Designing a minibinder against acyl carrier protein

The starting design was a 90-residue helical minibinder that lay with its first and third helices against an acyl carrier protein from Bacillota. All structures and binding effects described here came from calculation rather than experiment.

Target sequence: MQDVFDQVSRIVARILRVEESRVRPDSRFKQDLGADSINLVEIAMAIEQEFDITLEDEEVANITTVDAAVSYILRRT

Starting binder sequence: SNSPNSAVVRRYKRRLYDILRSFDREVERVDEAGLPEEVARRERRRLFERYAREIDALAREADREADPEERRVISRVARFIKAALREAAA

Predicted structure:
Amino acid sequence: MQDVFDQVSRIVARILRVEESRVRPDSRFKQDLGADSINLVEIAMAIEQEFDITLEDEEVANITTVDAAVSYILRRT
Amino acid sequence: SNSPNSAVVRRYKRRLYDILRSFDREVERVDEAGLPEEVARRERRRLFERYAREIDALAREADREADPEERRVISRVARFIKAALREAAA
């Protein structure tokens, strides 16, 4: 759980060019961290590769916060 | 392999991201138009369908040029871009 959060936080920080300490579980990708649509695509691809999972199209719409991403990953690994 | 950062992958990714940027601008114009929500939703869906077809056409073009690993990457980008379009049109 914490390991998954740390891994997601590093991905998000790298792609969005924010300090890792700014990434919190309740952070919203767009509203809180400033992600645009391209950033979200890049984050999604990085998550698939890092965790060796498939993000289903229907599920991507629901992954709007960091903790939603972490929860999804945990259900799939 | 030539893998996720080959020149072919970079070129098709750029074209795909340009499509996403254009779609985002058009959706913004719809949202700023002051339309009734039902009408705005219908217009965003129409934009989604049009741009999704453009993305599919571009992915098919890439199939003729890209090797198998490059095709996998480009198809994955195209899939995620369509998902982003679907979310923005919802």
């Amino acid at each position: 759980m914490q390991d998954v959060f740390d891994q997601v936080s590093r991905i998000v920080a790298r792609i969005l060019r924010v300090e890792e300490s700014r990434v919190r579980p309740d952070s919203r990708f767009k509203q809180d961290l400033g992600a645009d649509s391209i950033n979200l695509v890049e984050i999604a691809m990085a998550i698939e590769q890092e965790f060796d999972i498939t993000l289903e199209d229907e599920e991507v719409a629901n992954i709007t916060t960091v903790d939603a991403a972490v929860s999804y990953i945990l259900r799939r690994t | 392999s030539n893998s996720p950062n080959s020149a072919v992958v970079r070129r098709y990714k750029r074209r795909l991201y340009d499509i996403l940027r254009s779609f985002d601008r058009e959706v913004e114009r719809v949202d700023e138009a002051g339309l009734p929500e039902e009408v705005a939703r219908r217009e965003r869906r129409r934009l989604f369908e049009r741009y999704a077809r453009e993305i599919d056409a571009l992915a098919r073009e890439a199939d003729r040029e890209a090797d198998p690993e490059e095709r996998r990457v480009i198809s994955r980008v195209a899939r995620f871009i369509k998902a982003a379009l679907r979310e923005a049109a919802a």

Binder helix 1 presented Lys13, Tyr17, Leu20, Arg21 and Asp24 to the target's Ser37, Ile38, Val41 and Glu42. On helix 3, Val77, Phe80 and Ile81 covered a largely nonpolar patch around target Val41 and Met45. Arg79 and Arg86 reached target carboxylates, and Glu87 rested against target Ala61. Each variant was built from, and compared with, the best design so far, called the incumbent.

1. Val77→Ser changed a helix 3 residue that leaned against target Met45. Predicted engagement of the target waned sharply. The serine made no lasting contact and the binder shifted, with helix 1 loosening from target Ser37 and Ile38 and meeting Met45 instead. A small polar group probably could not replace valine as a support for the methionine.

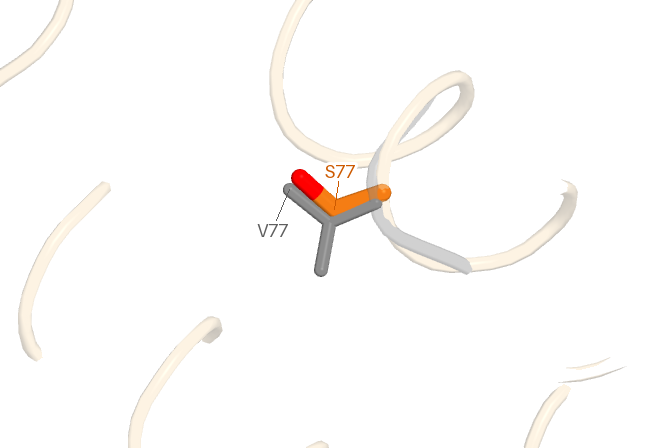
Val77→Ser, with the old binder laid onto the new pose, the old side chain gray and the new one orange; target residues, blue in close-ups, are too distant to appear here. The close-ups each come from a single predicted structure, whose polar contacts are dashed; a bond that most other predictions lack is treated as absent in the text.

2. Lys13→Arg altered the binder's salt-bridge partner for target Glu42. According to the structural model, binding was essentially unaffected, and the incumbent stayed. The arginine found no stable partner, and binder Tyr17 lost touch with target Val41. The bridge itself therefore seemed dispensable, at least while the position stayed positive.

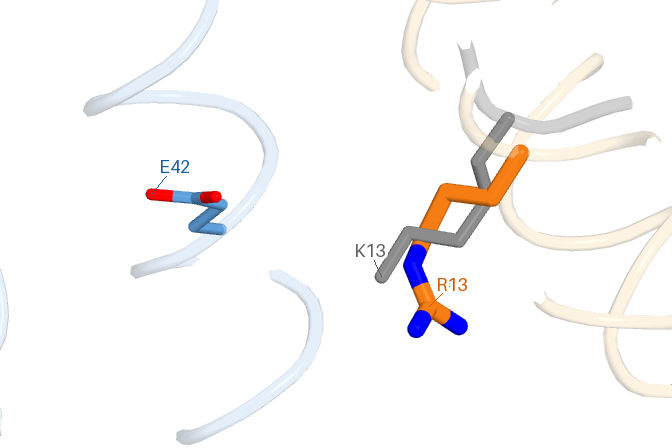
Lys13→Arg, shown with target Glu42.

3. Arg76→Gln replaced a helix 3 side chain that only grazed target Met45, Glu48 and Gln49. The substitution enhanced predicted affinity, and the variant became the incumbent. The glutamine lay against Met45 and hydrogen-bonded to Glu48. Its shorter chain apparently suited a spot where a nonpolar surface adjoined a carboxylate.

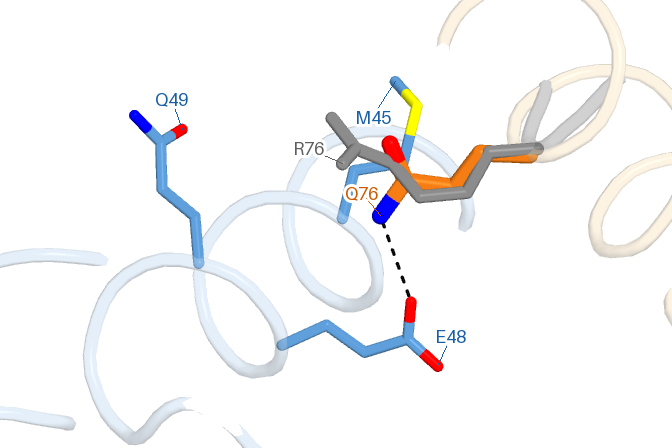
Arg76→Gln, shown with target Met45, Glu48 and Gln49.

4. Tyr17→Phe removed the hydroxyl from a binder ring that touched target Ile38, Val41 and Glu42 and hydrogen-bonded to the last. The thing to know about this edit was that it greatly weakened the modelled interaction. The ring kept Ile38 and Val41 but lost Glu42, as did binder Lys13. The hydroxyl probably anchored this part of helix 1 to the glutamate.

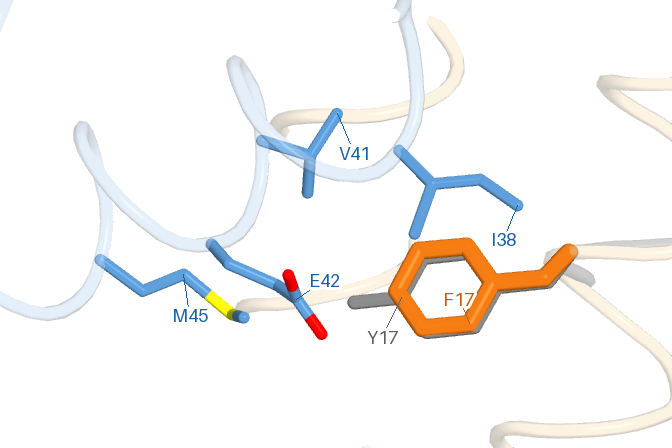
Tyr17→Phe, shown with target Ile38, Val41, Glu42 and Met45.

5. Asp24→Leu/Arg86→Asp changed the binder's hydrogen-bond partner for target Ser37 and an arginine that by now only brushed target Asp57. Computed engagement fell steeply, and the binder could not be placed with any certainty. Leucine cannot hydrogen-bond through its side chain, and the new aspartate might have repelled Asp57, but the two effects could not be separated.

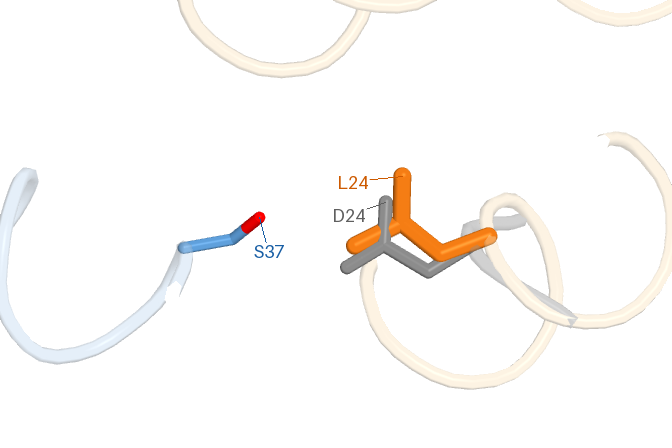
Asp24→Leu, with the variant laid onto the earlier design's pose and target Ser37 drawn.

6. Arg21→Leu/Phe80→Ala altered a binder residue resting on target Ile38 and the ring that spanned target Val41, Ala44, Met45, Glu48, Leu55 and Val60. In the model, the pair decreased binding drastically and left no trustworthy arrangement of the complex. Removing so central a ring could have emptied the nonpolar core, although neither edit was tested alone.

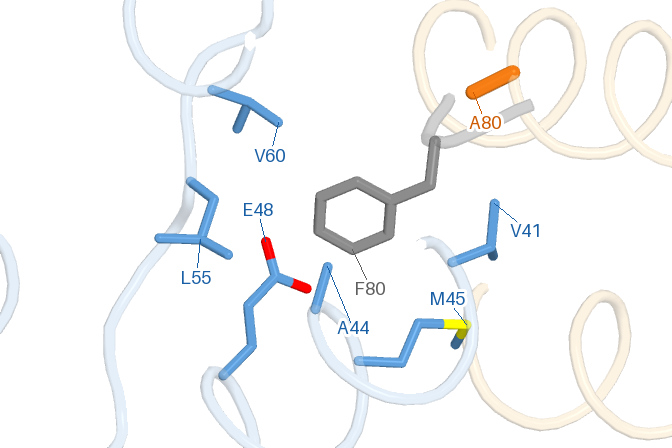
Phe80→Ala, shown with target Val41, Ala44, Met45, Glu48, Leu55 and Val60.

7. Glu87→Val replaced the binder glutamate lying against target Ala61. The substitution raised predicted affinity and was carried forward. Valine touched the same alanine, so the likely gain was a better chemical match: a nonpolar group now faced a methyl, and a negative charge was gone from beside an acidic target.

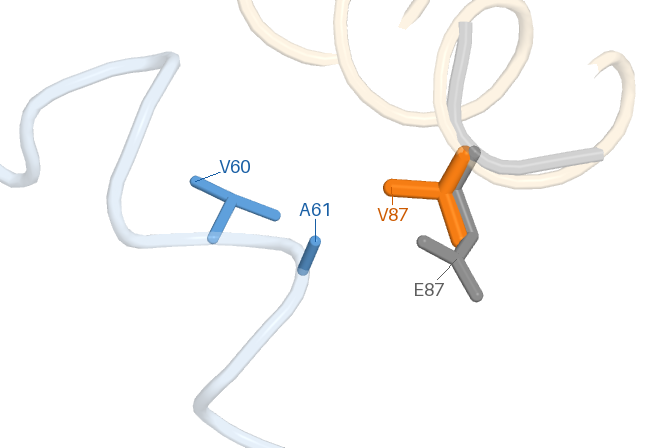
Glu87→Val, shown with target Val60 and Ala61.

8. Leu20→Ser shortened the helix 1 residue that covered target Ser37 and Ile38. This edit weakened the modelled interaction severely. The serine scarcely reached either residue, and binder Tyr17 lost its contact with target Val41. Leucine's nonpolar bulk had probably filled the space beside Ile38.

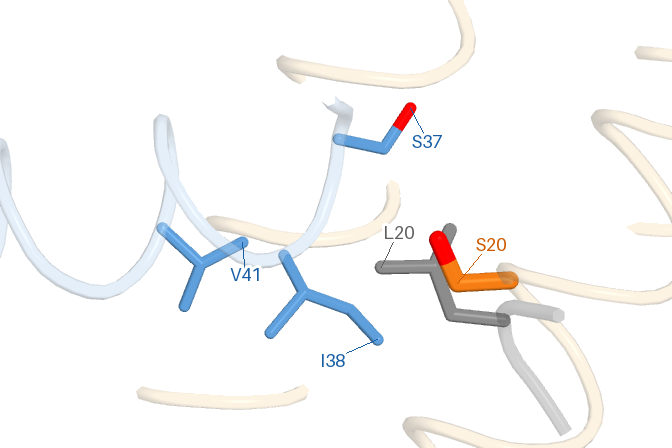
Leu20→Ser, shown with target Ser37, Ile38 and Val41.

9. Ile55→Val/Leu85→Met changed residues in binder helices 2 and 3, neither in sustained contact with the target. Predicted engagement intensified, and this variant became the incumbent. The new side chains also stayed clear of the target, so the contacts did not explain the gain. A change in the binder's internal packing was possible, but neither edit could be credited individually.

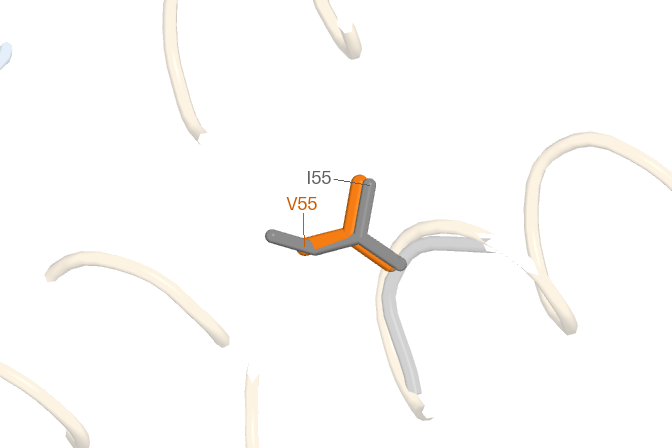
Binder Ile55→Val, with no target residue near enough to draw.

10. Lys13→Arg/Arg86→Glu combined changes to the binder lysine paired with target Glu42 and the arginine at the fringe of target Asp57. According to the structural model, binding decreased. Neither new residue held a target contact. Because Lys13→Arg alone had been neutral in an earlier incumbent, suspicion fell on Glu86 and repulsion from Asp57, though that edit was never isolated.

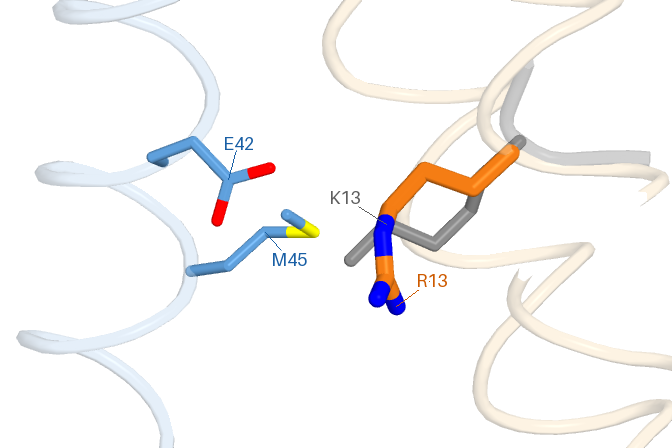
Lys13→Arg in the double variant, shown with target Glu42 and Met45.

11. Phe80→Ile exchanged the binder's central ring, then touching target Val41, Ala44, Met45, Glu48 and Leu55, for a branched chain. The substitution was roughly neutral for predicted affinity and was not kept. Isoleucine retained all but Leu55; binder Val87 gained target Val60, while binder Arg79 lost its bridge to target Asp57. A sizeable aliphatic group could apparently stand in for the ring.

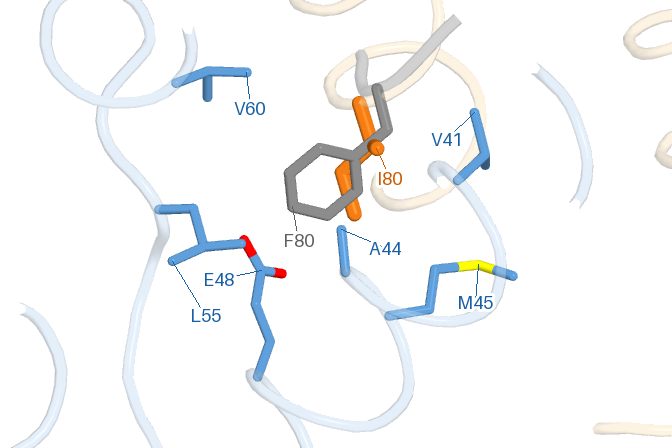
Phe80→Ile, shown with target Val41, Ala44, Met45, Glu48, Leu55 and Val60.

12. Leu20→Asn put an amide where the binder's leucine met target Ser37 and Ile38. The modelled interaction became much weaker. Like serine, asparagine made only glancing contact with both. As it is closer to leucine in size, the result suggested that nonpolar character mattered here as well as reach.

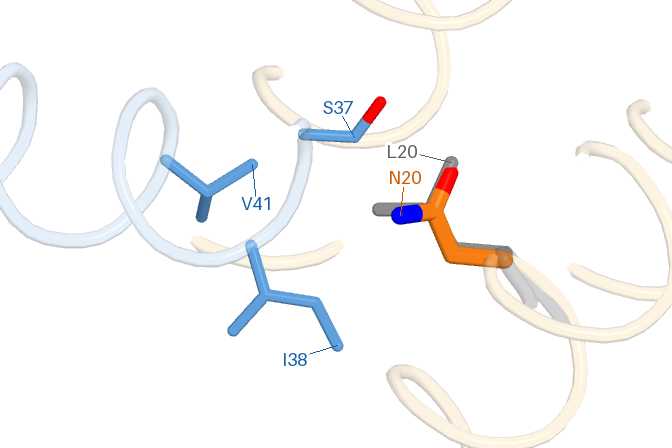
Leu20→Asn, shown with target Ser37, Ile38 and Val41.

13. Ala84→Asp enlarged a helix 3 residue that just skimmed target Val41. Computed engagement persisted about unchanged, and the incumbent stood. The aspartate settled against target Ser37 and hydrogen-bonded to it. The cost of drawing a charge out of water may have cancelled the value of the new bond.

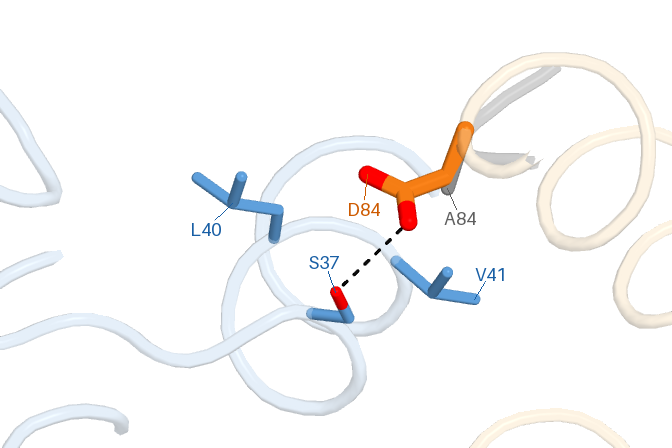
Ala84→Asp, shown with target Ser37, Leu40 and Val41.

14. Arg79→Lys changed the binder residue that formed salt bridges with target Glu48 and Asp57 and a hydrogen bond to the backbone of target Leu55. The model indicated decreased binding. Lysine kept Glu48 and the backbone bond but lost Asp57. Arginine's broad guanidinium can probably serve more partners at once than a single amine, although variant 11 had shed the same bridge without a net penalty.

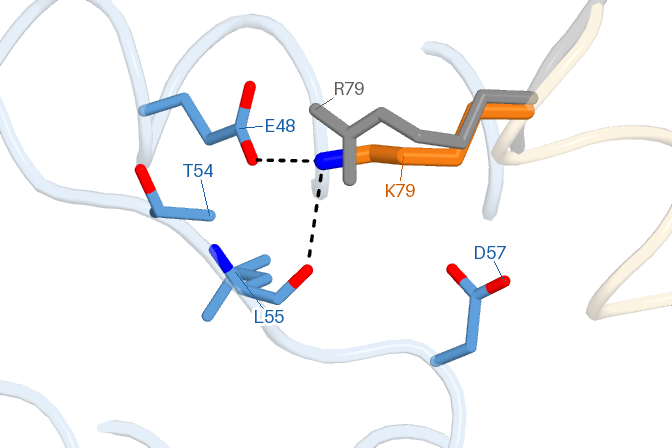
Arg79→Lys, shown with target Glu48, Thr54, Leu55 and Asp57.

15. Arg21→Glu/Phe80→Trp reversed the binder charge beside target Ile38 and enlarged the ring over the target's Val41 and Met45 patch. The pair greatly reduced predicted affinity. Glu21 still touched Ile38, and tryptophan added target Val60 and a hydrogen bond to Glu48, but binder Ile81 came away from Val41. Crowding by the indole, extra negative charge, or both could have outweighed the added contacts.

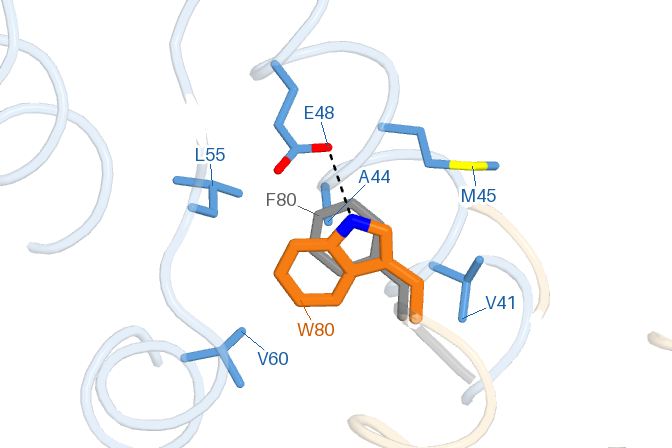
Phe80→Trp, shown with target Val41, Ala44, Met45, Glu48, Leu55 and Val60.

16. Lys13→Glu reversed the charge of the binder residue paired with target Glu42. The thing to know here was that the modelled interaction weakened dramatically. Glu13 held no contact, and binder Tyr17 lost Glu42 entirely, hydrogen bond included. Since arginine had given up the bridge harmlessly, the likelier cause was repulsion between the glutamates disturbing the tyrosine's anchor.

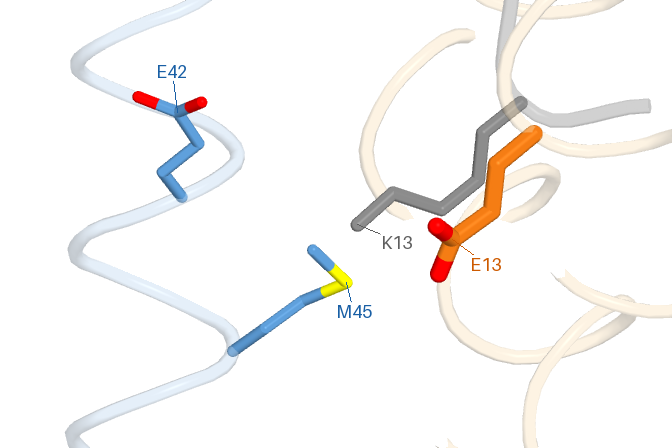
Lys13→Glu, shown with target Glu42 and Met45.

17. Gln76→Arg restored the original binder residue in place of the glutamine that touched target Met45 and hydrogen-bonded to Glu48. Predicted engagement waned. Arginine formed a salt bridge with Glu48 but gave up Met45. In agreement with variant 3, a close fit to both residues seemed worth more than the charge pair.

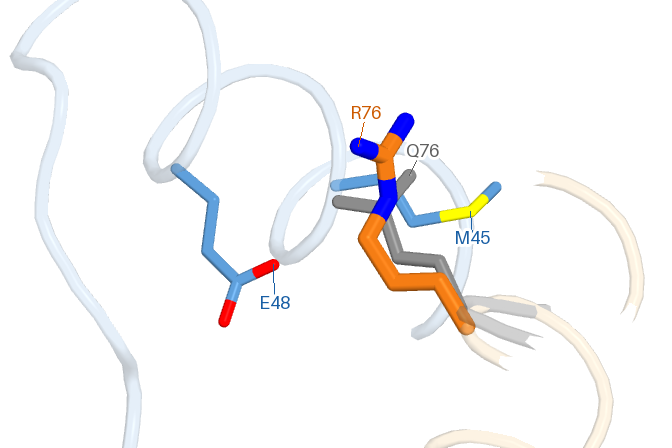
Gln76→Arg, shown with target Met45 and Glu48.

18. Gln76→Tyr placed a ring at that same binder position between target Met45 and Glu48. According to the structural model, binding decreased greatly. Tyrosine touched both and hydrogen-bonded to Glu48, yet binder Val77 lost Met45, Lys13 lost its bridge to target Glu42, and Tyr17 no longer lay snugly against that glutamate. The bulky ring probably met its own needs by displacing its neighbours.

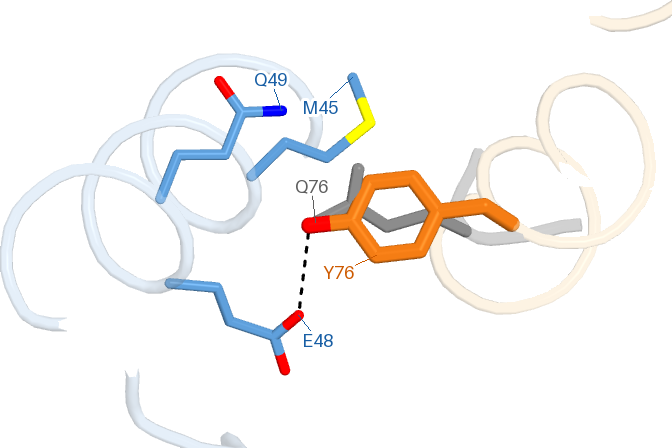
Gln76→Tyr, shown with target Met45, Glu48 and Gln49.

19. Ala33→Leu/Tyr51→Ala changed residues in binder helices 1 and 2 that made no regular contact with the target. The pair was about neutral for predicted affinity and was not adopted. Both positions remained off the interface, which probably explained the tolerance, although binder Ile81 lost contact with target Val41.

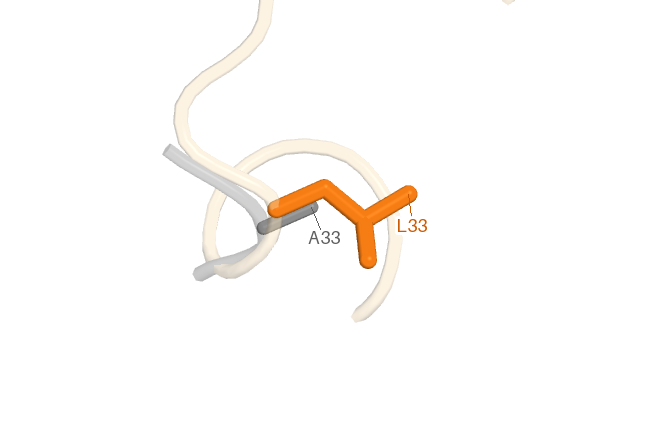
Ala33→Leu, with no target residue near enough to draw.

The best design overall was variant 9, carrying Ile55→Val/Arg76→Gln/Leu85→Met/Glu87→Val. It was predicted to bind far better than the starting design, and its interface was modelled with confidence.

Final binder sequence: SNSPNSAVVRRYKRRLYDILRSFDREVERVDEAGLPEEVARRERRRLFERYAREVDALAREADREADPEERRVISQVARFIKAAMRVAAA

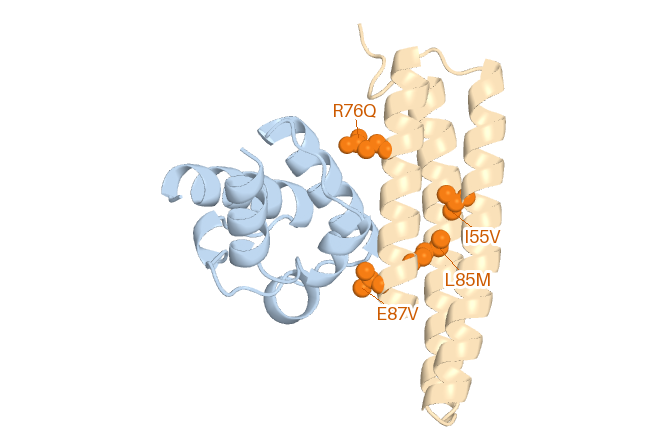
The final complex, with the target pale blue, the binder pale orange and the side chains that differ from the start as orange spheres.

For this target, the predictions favored a nonpolar core over Ile38, Val41 and Met45, supplied by binder Leu20, Val77, Ile81 and a substantial hydrophobic residue at 80, either phenylalanine or isoleucine. Binder position 87 did better with valine than glutamate against target Ala61. Around the core, they favored well-fitted polar groups: the Tyr17 hydroxyl and a positive residue at 13 near target Glu42, Gln76 across target Met45 and Glu48, and Arg79 reaching target Glu48, Asp57 and the Leu55 backbone. Binder Arg21 and Asp24 kept their contacts with target Ile38 and Ser37, but were never varied alone.

The predictions argued against small polar residues at binder positions 20 and 77, loss of the hydroxyl at 17, lysine at 79, tyrosine or arginine at 76, and negative charge at 13. Acidic residues at 21 or 86, leucine at 21 or 24, and alanine or tryptophan at 80 were suspect only as members of pairs. An added contact was not enough to improve predicted binding, especially when it came at the expense of neighbouring ones.